User: What surface of the target does this nanobody cover? The target is a RelE/ParE family toxin from a Brevundimonas type II toxin-antitoxin system, possibly just one domain.

Target: MRIRLSPDAIQDRRRVIAFLQNVNPNAARRASQTIIGAIAQLAQTPLMGIDLDGLRHLYIRFGDSGYVVQYRVDADTVFVARIFHAREER

Starting nanobody: QVQLVESGGGLVQPGGSLRLSCAASGFTLSSYFMGWFRQDPGKEREFVAALFAGSSRTAYADSVKGRFTISRDNAKNTLYLQMNNPKPEDTAVYYCARPRTDIGGPAPELYGYWGQGTQVTVSS

Here is the predicted structure of the unmutated complex.
């Protein structure tokens, strides 16, 4: 399956990593790699996230918290809509 | 020494209620994505509900939405499943589970730590 990130998801990834970059650059690098790797797994396992009314949520643990990737599966494409830190309110 | 111990199962009437508990030890429950699963004899484990780490975000299988509620008590390090309006098809052994890796989701294969299970029987 193809992976595509929305403009919002691209900004979201930059935002969640930028916060960590300021306090721990090594952790920011690891978090970035973890998020990228988990999104890449969706190409082979697109149904790995939990379906919430047609929008899937992939939870990725990192440290004592984690990240949530919101995505949709369309035909041959995984479309990543948003990326949040797990403790963010929506 | 991760350990999960389910309790609270039993016989319940359709339309009644029952609360399952999962006492966790060896880890801080609120730091992990946690799931409830159930299994009929001869069948694979089925996803029921999940509670995301670090938040109150939840997810439910369509078959239990509006009837079951997952929650946790951080002070008791305990996960709950409140079962309202149970139906005969909810009869199963119920398990709580924690993922093997950093990925949480609905597939039982993602989980490496399971309790022993607690039987719930909804009378017909």
């Amino acid at each position: 399956m193809r992976i595509r990130l929305s403009p919002d998801a691209i900004q979201d990834r930059r935002r969640v990593i930028a916060f960590l970059q300021n306090v721990n650059p090594n952790a920011a690098r690891r978090a970035s790699q973890t998020i990228i790797g988990a999104i890449a797994q969706l190409a082979q396992t697109p149904l790995m996230g939990i379906d919430l009314d047609g929008l899937r949520h992939l939870y990725i643990r990192f440290g004592d918290s984690g990240y949530v990737v919101q995505y949709r599966v369309d035909a041959d494409t995984v479309f990543v809509a948003r990326i949040f830190h797990a403790r963010e309110e929506r | 020494q991760v350990q999960l111990v389910e309790s609270g199962g039993g016989l319940v009437q359709p339309g009644g209620s029952l609360r399952l508990s999962c006492a966790a030890s060896g880890f801080t429950l609120s730091s992990y994505f946690m799931g409830w699963f159930r299994q009929d004899p001869g069948k694979e484990r089925e996803f029921v509900a999940a509670l995301f780490a670090g938040s109150s975000r939840t997810a439910y299988a369509d078959s239990v939405k509006g009837r079951f509620t997952i929650s946790r008590d951080n002070a008791k390090n305990t996960l709950y499943l409140q079962m309202n309006n149970p139906k005969p098809e909810d009869t199963a052994v119920y398990y709580c589970a924690r993922p093997r890796t950093d990925i949480g989701g609905p597939a039982p294969e993602l989980y490496g730590y399971w309790g022993q299970g607690t039987q719930v029987t909804v009378s017909s």

Advisor: It covers a surface made mostly of strands, where the target's Ile50, Leu52, Tyr59 and Ile60 offer hydrophobic contacts and its Asp53 and Arg61 add charge. Numbering is sequential along each chain, not by an antibody scheme. All structures and binding effects discussed here are predicted rather than measured.

User: What does S31K/F33L do? In the binder's CDR1, Ser31 grazes target Tyr59, Arg61 and Asp64, and Phe33 rests against that tyrosine.

Advisor: The predicted effect is negative, so the starting sequence remains the working design. The model cannot place the variant reliably. Losing an aromatic partner for target Tyr59 may matter, but the lysine could also be responsible.

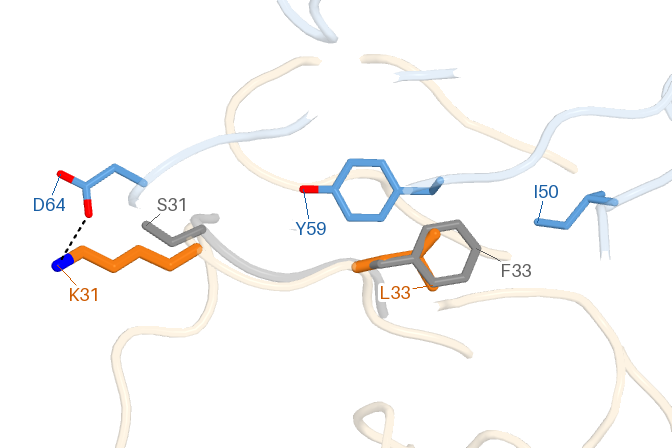
S31K/F33L near target Ile50, Tyr59 and Asp64, with old side chains gray, new ones orange and target residues blue. These views use one predicted model apiece and draw its polar contacts as dashes; the description keeps to bonds found in a majority of the models.

User: And F52Y? This CDR2 phenylalanine lies against target Ile50, His57, Tyr59 and Val68.

Advisor: Predicted affinity is lower, and no dependable pose emerges. The added hydroxyl may be awkward to accommodate in the starting interface.

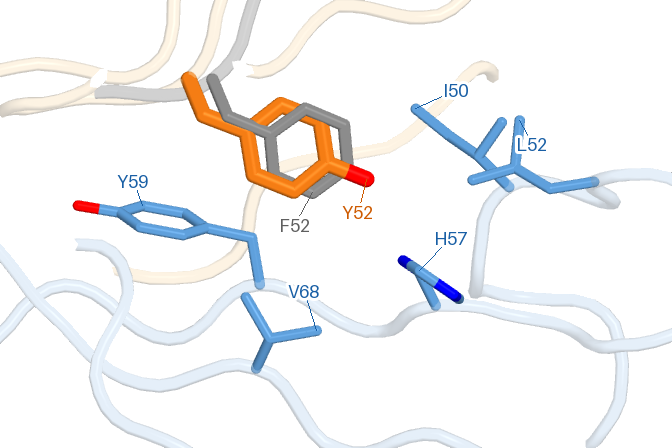
F52Y among target Ile50, Leu52, His57, Tyr59 and Val68.

User: In CDR3, Gly104 forms a backbone hydrogen bond with target Tyr59. How does G104L fare?

Advisor: It is predicted to be strongly deleterious. The binding mode is uncertain, but such close pairing of backbones probably leaves little room for a side chain.

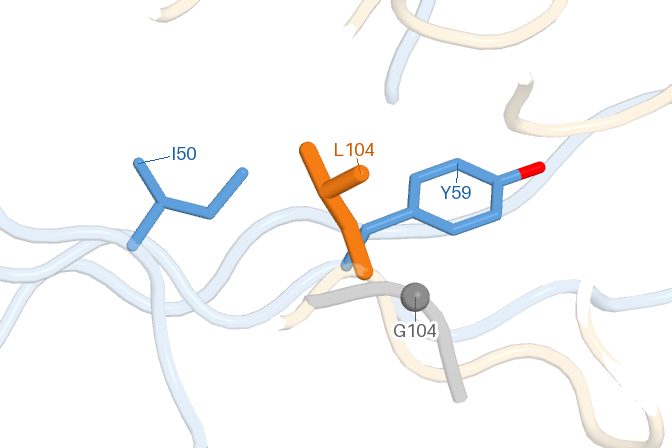
G104L overlaid on the earlier pose, beside target Ile50 and Tyr59.

User: What about F33N/R57G? Binder Phe33 contacts target Tyr59, while binder Arg57 skims target His57, Val68, Gln70, Glu88 and Arg90.

Advisor: This design is much less likely to bind, by the model, and has no settled pose. Removing two large side chains plausibly costs packing, though their effects cannot be separated.

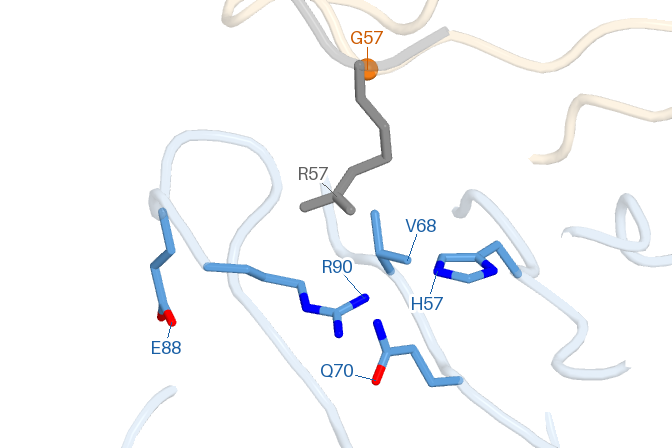
R57G superimposed on the earlier pose, with target His57, Val68, Gln70, Glu88 and Arg90.

User: Consider D102F/A107L. Binder Asp102 has a salt bridge and a backbone hydrogen bond with target Arg61, and binder Ala107 has no lasting contact.

Advisor: The predicted effect is positive, and both mutations enter the working design. Binder Phe102 keeps the backbone bond and lies against target Thr34, Ile60 and Arg61, while binder Leu107 brushes target Thr45, Leu47 and Met48. The binder's Ile103 and Leu110 also gain contacts with target Leu58 and Met48, respectively. Broader hydrophobic packing seems to outweigh the lost salt bridge, although neither mutation can take sole credit.

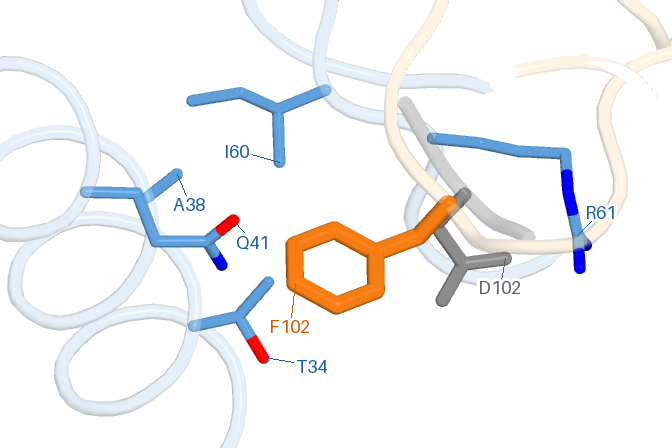
D102F with target Thr34, Ala38, Gln41, Ile60 and Arg61.

User: What happens with Y32L/A59V? Binder Tyr32 leans on target Arg61, and binder Ala59 on target Ile50 and Leu52.

Advisor: Predicted affinity is far lower, with no trustworthy complex to inspect. Valine may crowd a spot sized for alanine, or leucine may be a poor substitute for a flat ring against arginine.

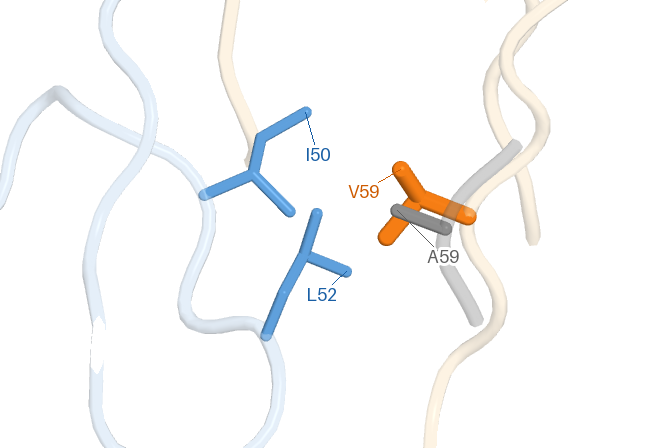
A59V beside target Ile50 and Leu52.

User: And F33Y/G104I? Both binder residues meet target Tyr59, Phe33 by packing and Gly104 through its backbone.

Advisor: The predicted effect is strongly negative. No pose is convincing, but the result echoes G104L and fits a lack of space at binder position 104. It says little about F33Y alone.

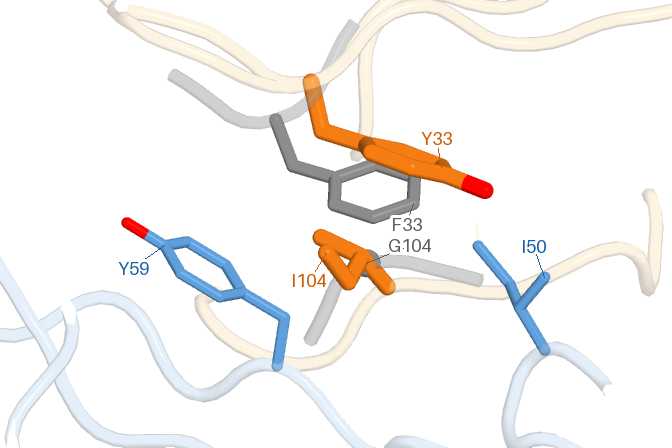
F33Y/G104I near target Ile50 and Tyr59.

User: How about F33L/R57A/F102T? In the working design, binder Phe33 touches target Tyr59, binder Arg57 touches target Phe84, and binder Phe102 meets target Thr34, Ile60 and Arg61.

Advisor: Binding is much less likely, by the model, which finds no reliable placement. All three side chains shrink, so packing may be lost at several sites at once.

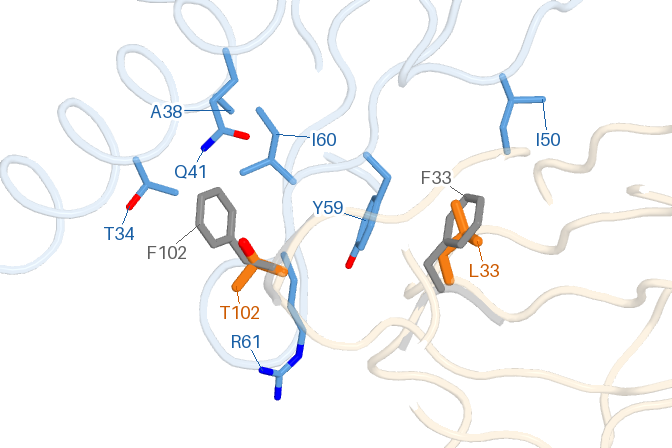
F33L/F102T with target residues including Thr34, Tyr59, Ile60 and Arg61.

User: What of R57A/L107S/L110F? Binder Arg57 rests on target Phe84, binder Leu107 grazes target Thr45, Leu47 and Met48, and binder Leu110 contacts that methionine.

Advisor: The combination is predicted to be highly deleterious. Its contacts cannot be read with confidence. Disturbing both leucines beside the target's Met48 loop is one possible cause, and removing the arginine is another.

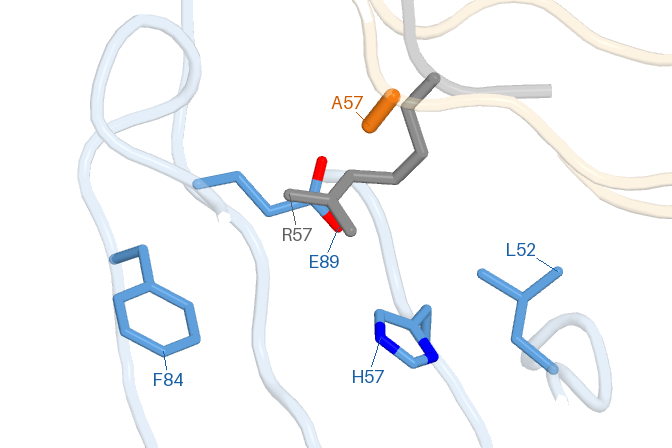
R57A with target Leu52, His57, Phe84 and Glu89.

User: Binder Pro106 sits against target Gly49 and Ile50. What does P106S do?

Advisor: Predicted affinity is much higher, and the mutation joins the working design. Binder Ser106 still touches target Ile50, but also pairs its backbone with target Met48 and hydrogen-bonds to the backbone of target Gly49. Binder Leu107 settles onto target Leu47 and Met48, while binder Phe52 loses its packing against target Ile50 and His57. Proline has no backbone NH to donate, so replacing it probably lets CDR3 bond along this stretch of the target.

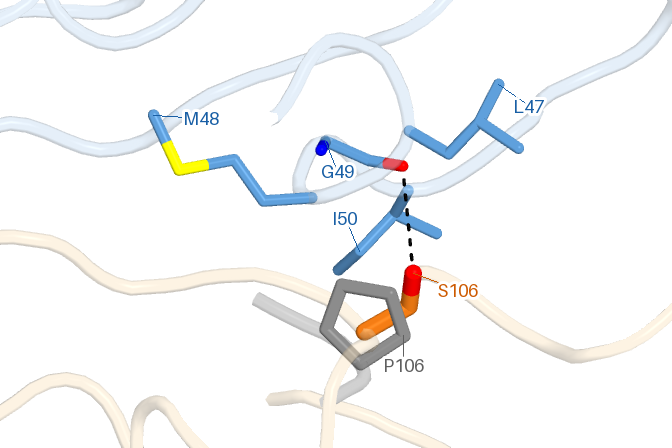
P106S alongside target Leu47, Met48, Gly49 and Ile50.

User: And F52Y/T101G/E109S? Binder Phe52 now contacts target Tyr59 and Val68, whereas binder Thr101 and Glu109 have no stable partners on the target.

Advisor: This design is predicted to be beneficial, so all three mutations carry forward. Binder Tyr52 keeps both contacts, Gly101 only grazes target Arg61, and binder Ser109 stays unengaged. Binder Arg57 gains a hydrogen bond to the backbone of target Ala86, while binder Phe33 and Ala53 ease away from target Ile50 and Tyr59, respectively. Since F52Y alone is unfavorable in the starting sequence, either the altered interface now accommodates it or the other mutations compensate. The contacts do not settle which.

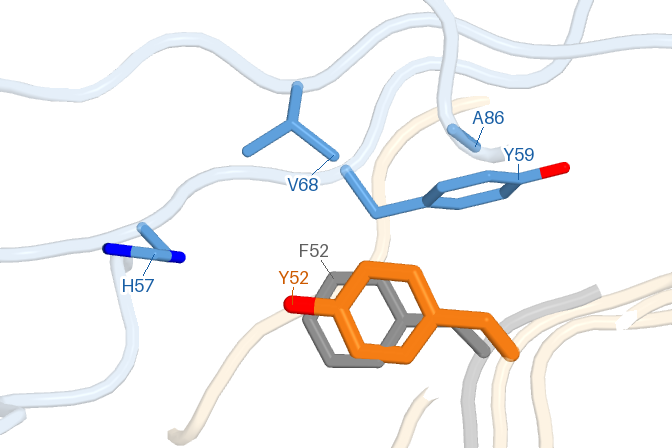
F52Y with target His57, Tyr59, Val68 and Ala86.

User: What about L107G, at the binder leucine lying on target Leu47 and Met48?

Advisor: The predicted effect is negative, so leucine stays. Glycine retains only a glancing contact with target Met48, suggesting that hydrophobic cover of this loop is useful.

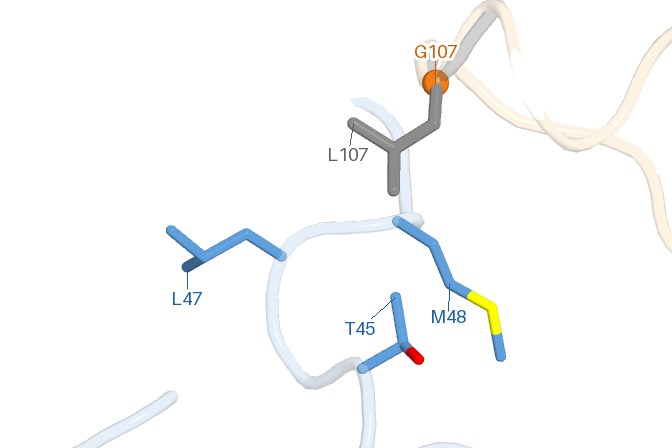
L107G near target Thr45, Leu47 and Met48.

User: How does S106P fare here? Binder Ser106 bonds to the backbones of target Met48 and Gly49 and touches target Ile50.

Advisor: It gives a far lower predicted affinity. Proline packs against target Gly49 and Ile50 but makes neither hydrogen bond. Other contacts shift too: binder Ser31 gains a bond to target Asp64, and binder Lys65 loses its salt bridge with target Asp53. This reversal supports the idea that hydrogen bonding at binder position 106 matters.

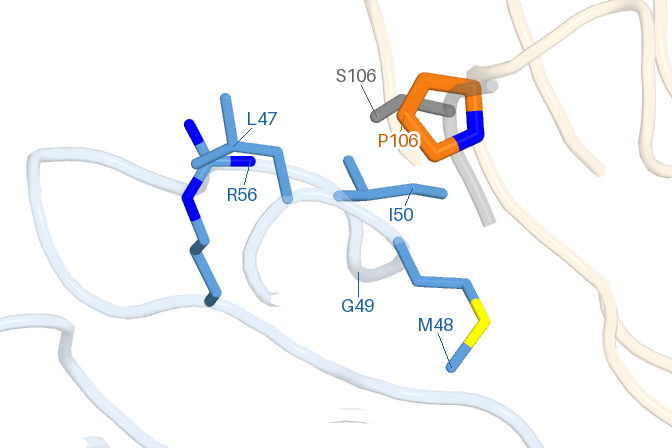
S106P with target Leu47, Met48, Gly49, Ile50 and Arg56.

User: Consider A53L/R57M/I103F. Binder Ala53 skims target Tyr59. Binder Arg57 touches target Phe84 and bonds to the backbones of target Ala86 and Glu88. Binder Ile103 contacts target Ala38, Met48 and Leu58.

Advisor: The design is less likely to bind, by the model. Binder Leu53 reaches target Tyr59, Asp64 and Ser65, and binder Phe103 adds target Gln41 and Ile60. However, binder Met57 trades the arginine's interactions for contact with target Glu89, and binder Phe102 shifts from target Thr34 and Ile60 onto Arg61. The new packing apparently fails to repay those losses.

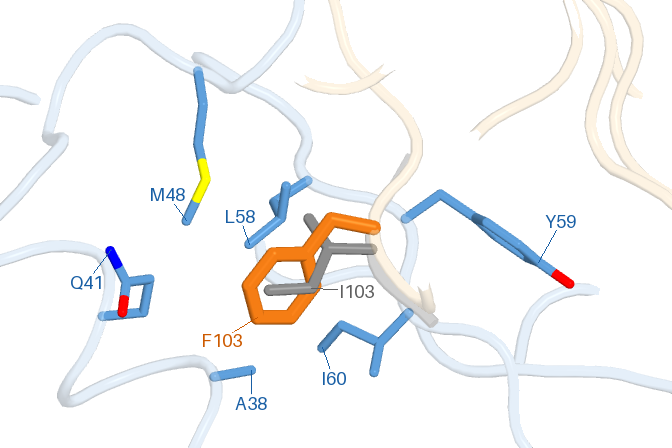
I103F among target Ala38, Gln41, Met48, Leu58, Tyr59 and Ile60.

User: And R57G/S106P/L110F? Binder Arg57 and Ser106 both hydrogen-bond to the target backbone, and binder Leu110 rests on target Met48.

Advisor: A large negative effect is predicted, and the pose is unresolved. Proline could account for it, given S106P alone, so the other mutations are hard to judge.

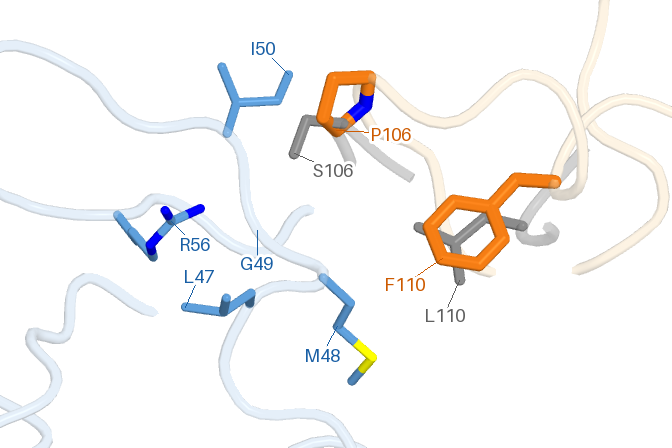
S106P/L110F beside target Leu47, Met48, Gly49, Ile50 and Arg56.

User: What does Y52F/R57F/S106P do? Binder Tyr52 contacts target Tyr59 and Val68, while binder Arg57 and Ser106 make those same hydrogen bonds.

Advisor: It is predicted to be strongly deleterious. Binder Phe52 keeps the tyrosine's contacts, binder Phe57 lies on target Leu52, and binder Pro106 sits on target Gly49 and Ile50. The hydrogen bonds from the latter two binder positions disappear, and binder Leu107 leaves target Leu47. Proline is again a likely contributor.

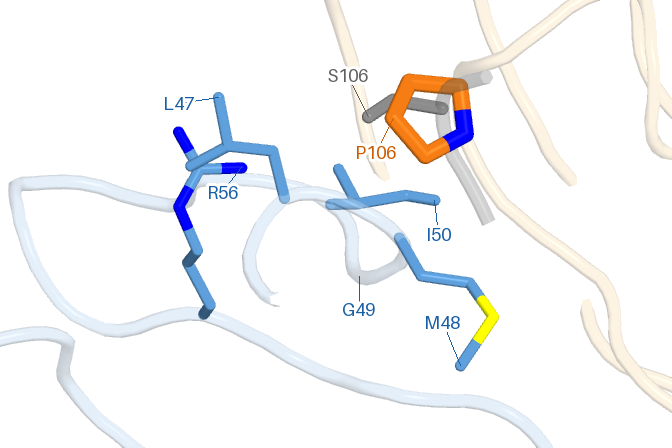
S106P near target Leu47, Met48, Gly49, Ile50 and Arg56.

User: How about F33V/A50Y? Binder Phe33 lies against target Tyr59, and binder Ala50 just reaches target Ile50.

Advisor: Predicted affinity is much lower. Both new side chains pack against those same partners. Hydrogen bonds even appear to target His57, Arg61 and Arg90, although the one to target Ala86 goes. The contacts do not explain so large a drop, but every design replacing binder Phe33 fares worse, always with other mutations present.

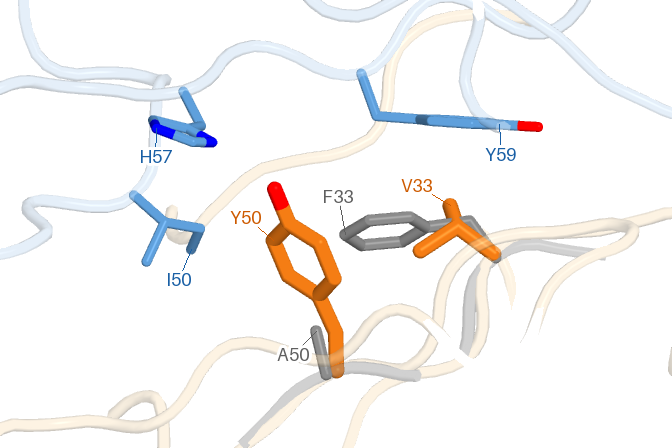
F33V/A50Y with target Ile50, His57 and Tyr59.

User: And G54Q/G101S/S106R? The backbone of binder Gly54 bonds to target Arg87, binder Gly101 grazes target Arg61, and binder Ser106 engages target Met48, Gly49 and Ile50.

Advisor: This is predicted to be roughly neutral, leaving the working design unchanged. Binder Gln54 touches target Arg87 and bonds to the backbone of target Asp64, while binder Ser101 has no steady partner. Binder Arg106 loses the bond to target Gly49 and approaches the like-charged target Arg56, yet keeps its backbone bond with target Met48. That suggests the backbone NH matters more than serine's hydroxyl, though the mutations may offset one another.

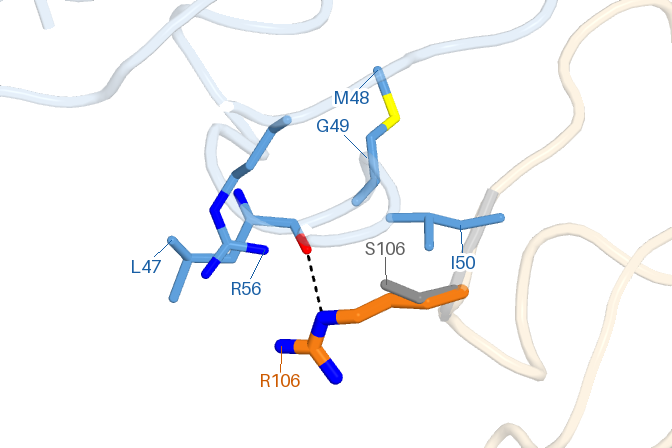
S106R with target Leu47, Met48, Gly49, Ile50 and Arg56.

User: What about F102H? Binder Phe102 covers target Thr34, Ala38 and Ile60, and pairs its backbone with target Arg61.

Advisor: Predicted affinity is about the same, and phenylalanine stays. Histidine keeps the backbone bond and rests against target Thr34 and Arg61, so a more polar ring seems to serve comparably.

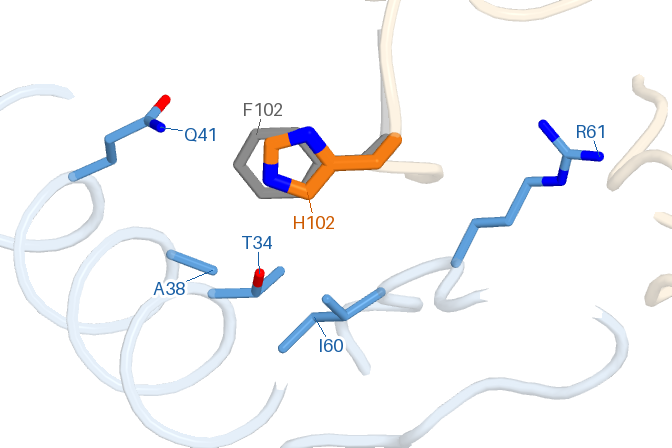
F102H beside target Thr34, Ala38, Gln41, Ile60 and Arg61.

User: Which design comes out best, and what does this target want from a binder?

Advisor: The best carries F52Y/T101G/D102F/P106S/A107L/E109S. Its predicted affinity is far higher than the starting nanobody's, and its interface is modelled with confidence.

Sequence: QVQLVESGGGLVQPGGSLRLSCAASGFTLSSYFMGWFRQDPGKEREFVAALYAGSSRTAYADSVKGRFTISRDNAKNTLYLQMNNPKPEDTAVYYCARPRGFIGGSLPSLYGYWGQGTQVTVSS

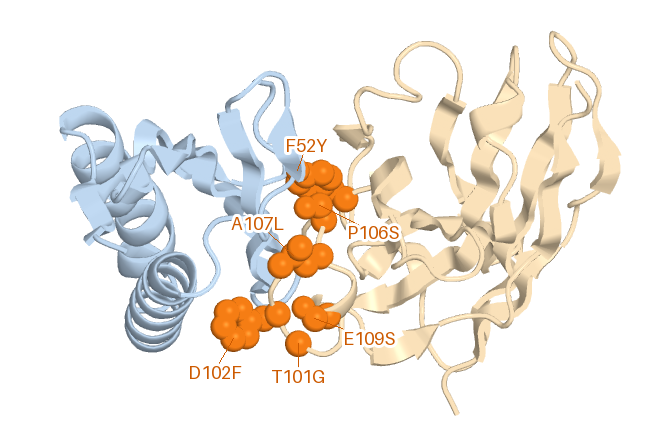
The whole final complex, with the target pale blue, the binder pale orange and side chains that differ from the start as orange spheres.

The predictions favor a CDR3 whose backbone hydrogen-bonds to the target's, with binder positions 102, 104 and 106 meeting target Arg61, Tyr59 and Met48, respectively. The clearest preferences are glycine at 104 and a residue with a backbone NH, such as serine, at 106. Around those bonds, they favor a ring at binder position 102 and hydrophobic cover of target Met48 by binder Ile103, Leu107 and Leu110.

With less certainty, because the evidence comes from combined mutations, they favor keeping the binder's aromatic Tyr32 and Phe33, small Ala50 and Ala59, and hydrogen-bonding Arg57. Binder position 52 holds a ring against target Tyr59 and Val68, and the choice of phenylalanine or tyrosine may depend on context. The predictions argue against bulk at binder position 104, proline at 106, stripping the side chain from 107, and adding contacts at the expense of existing hydrogen bonds to the target backbone.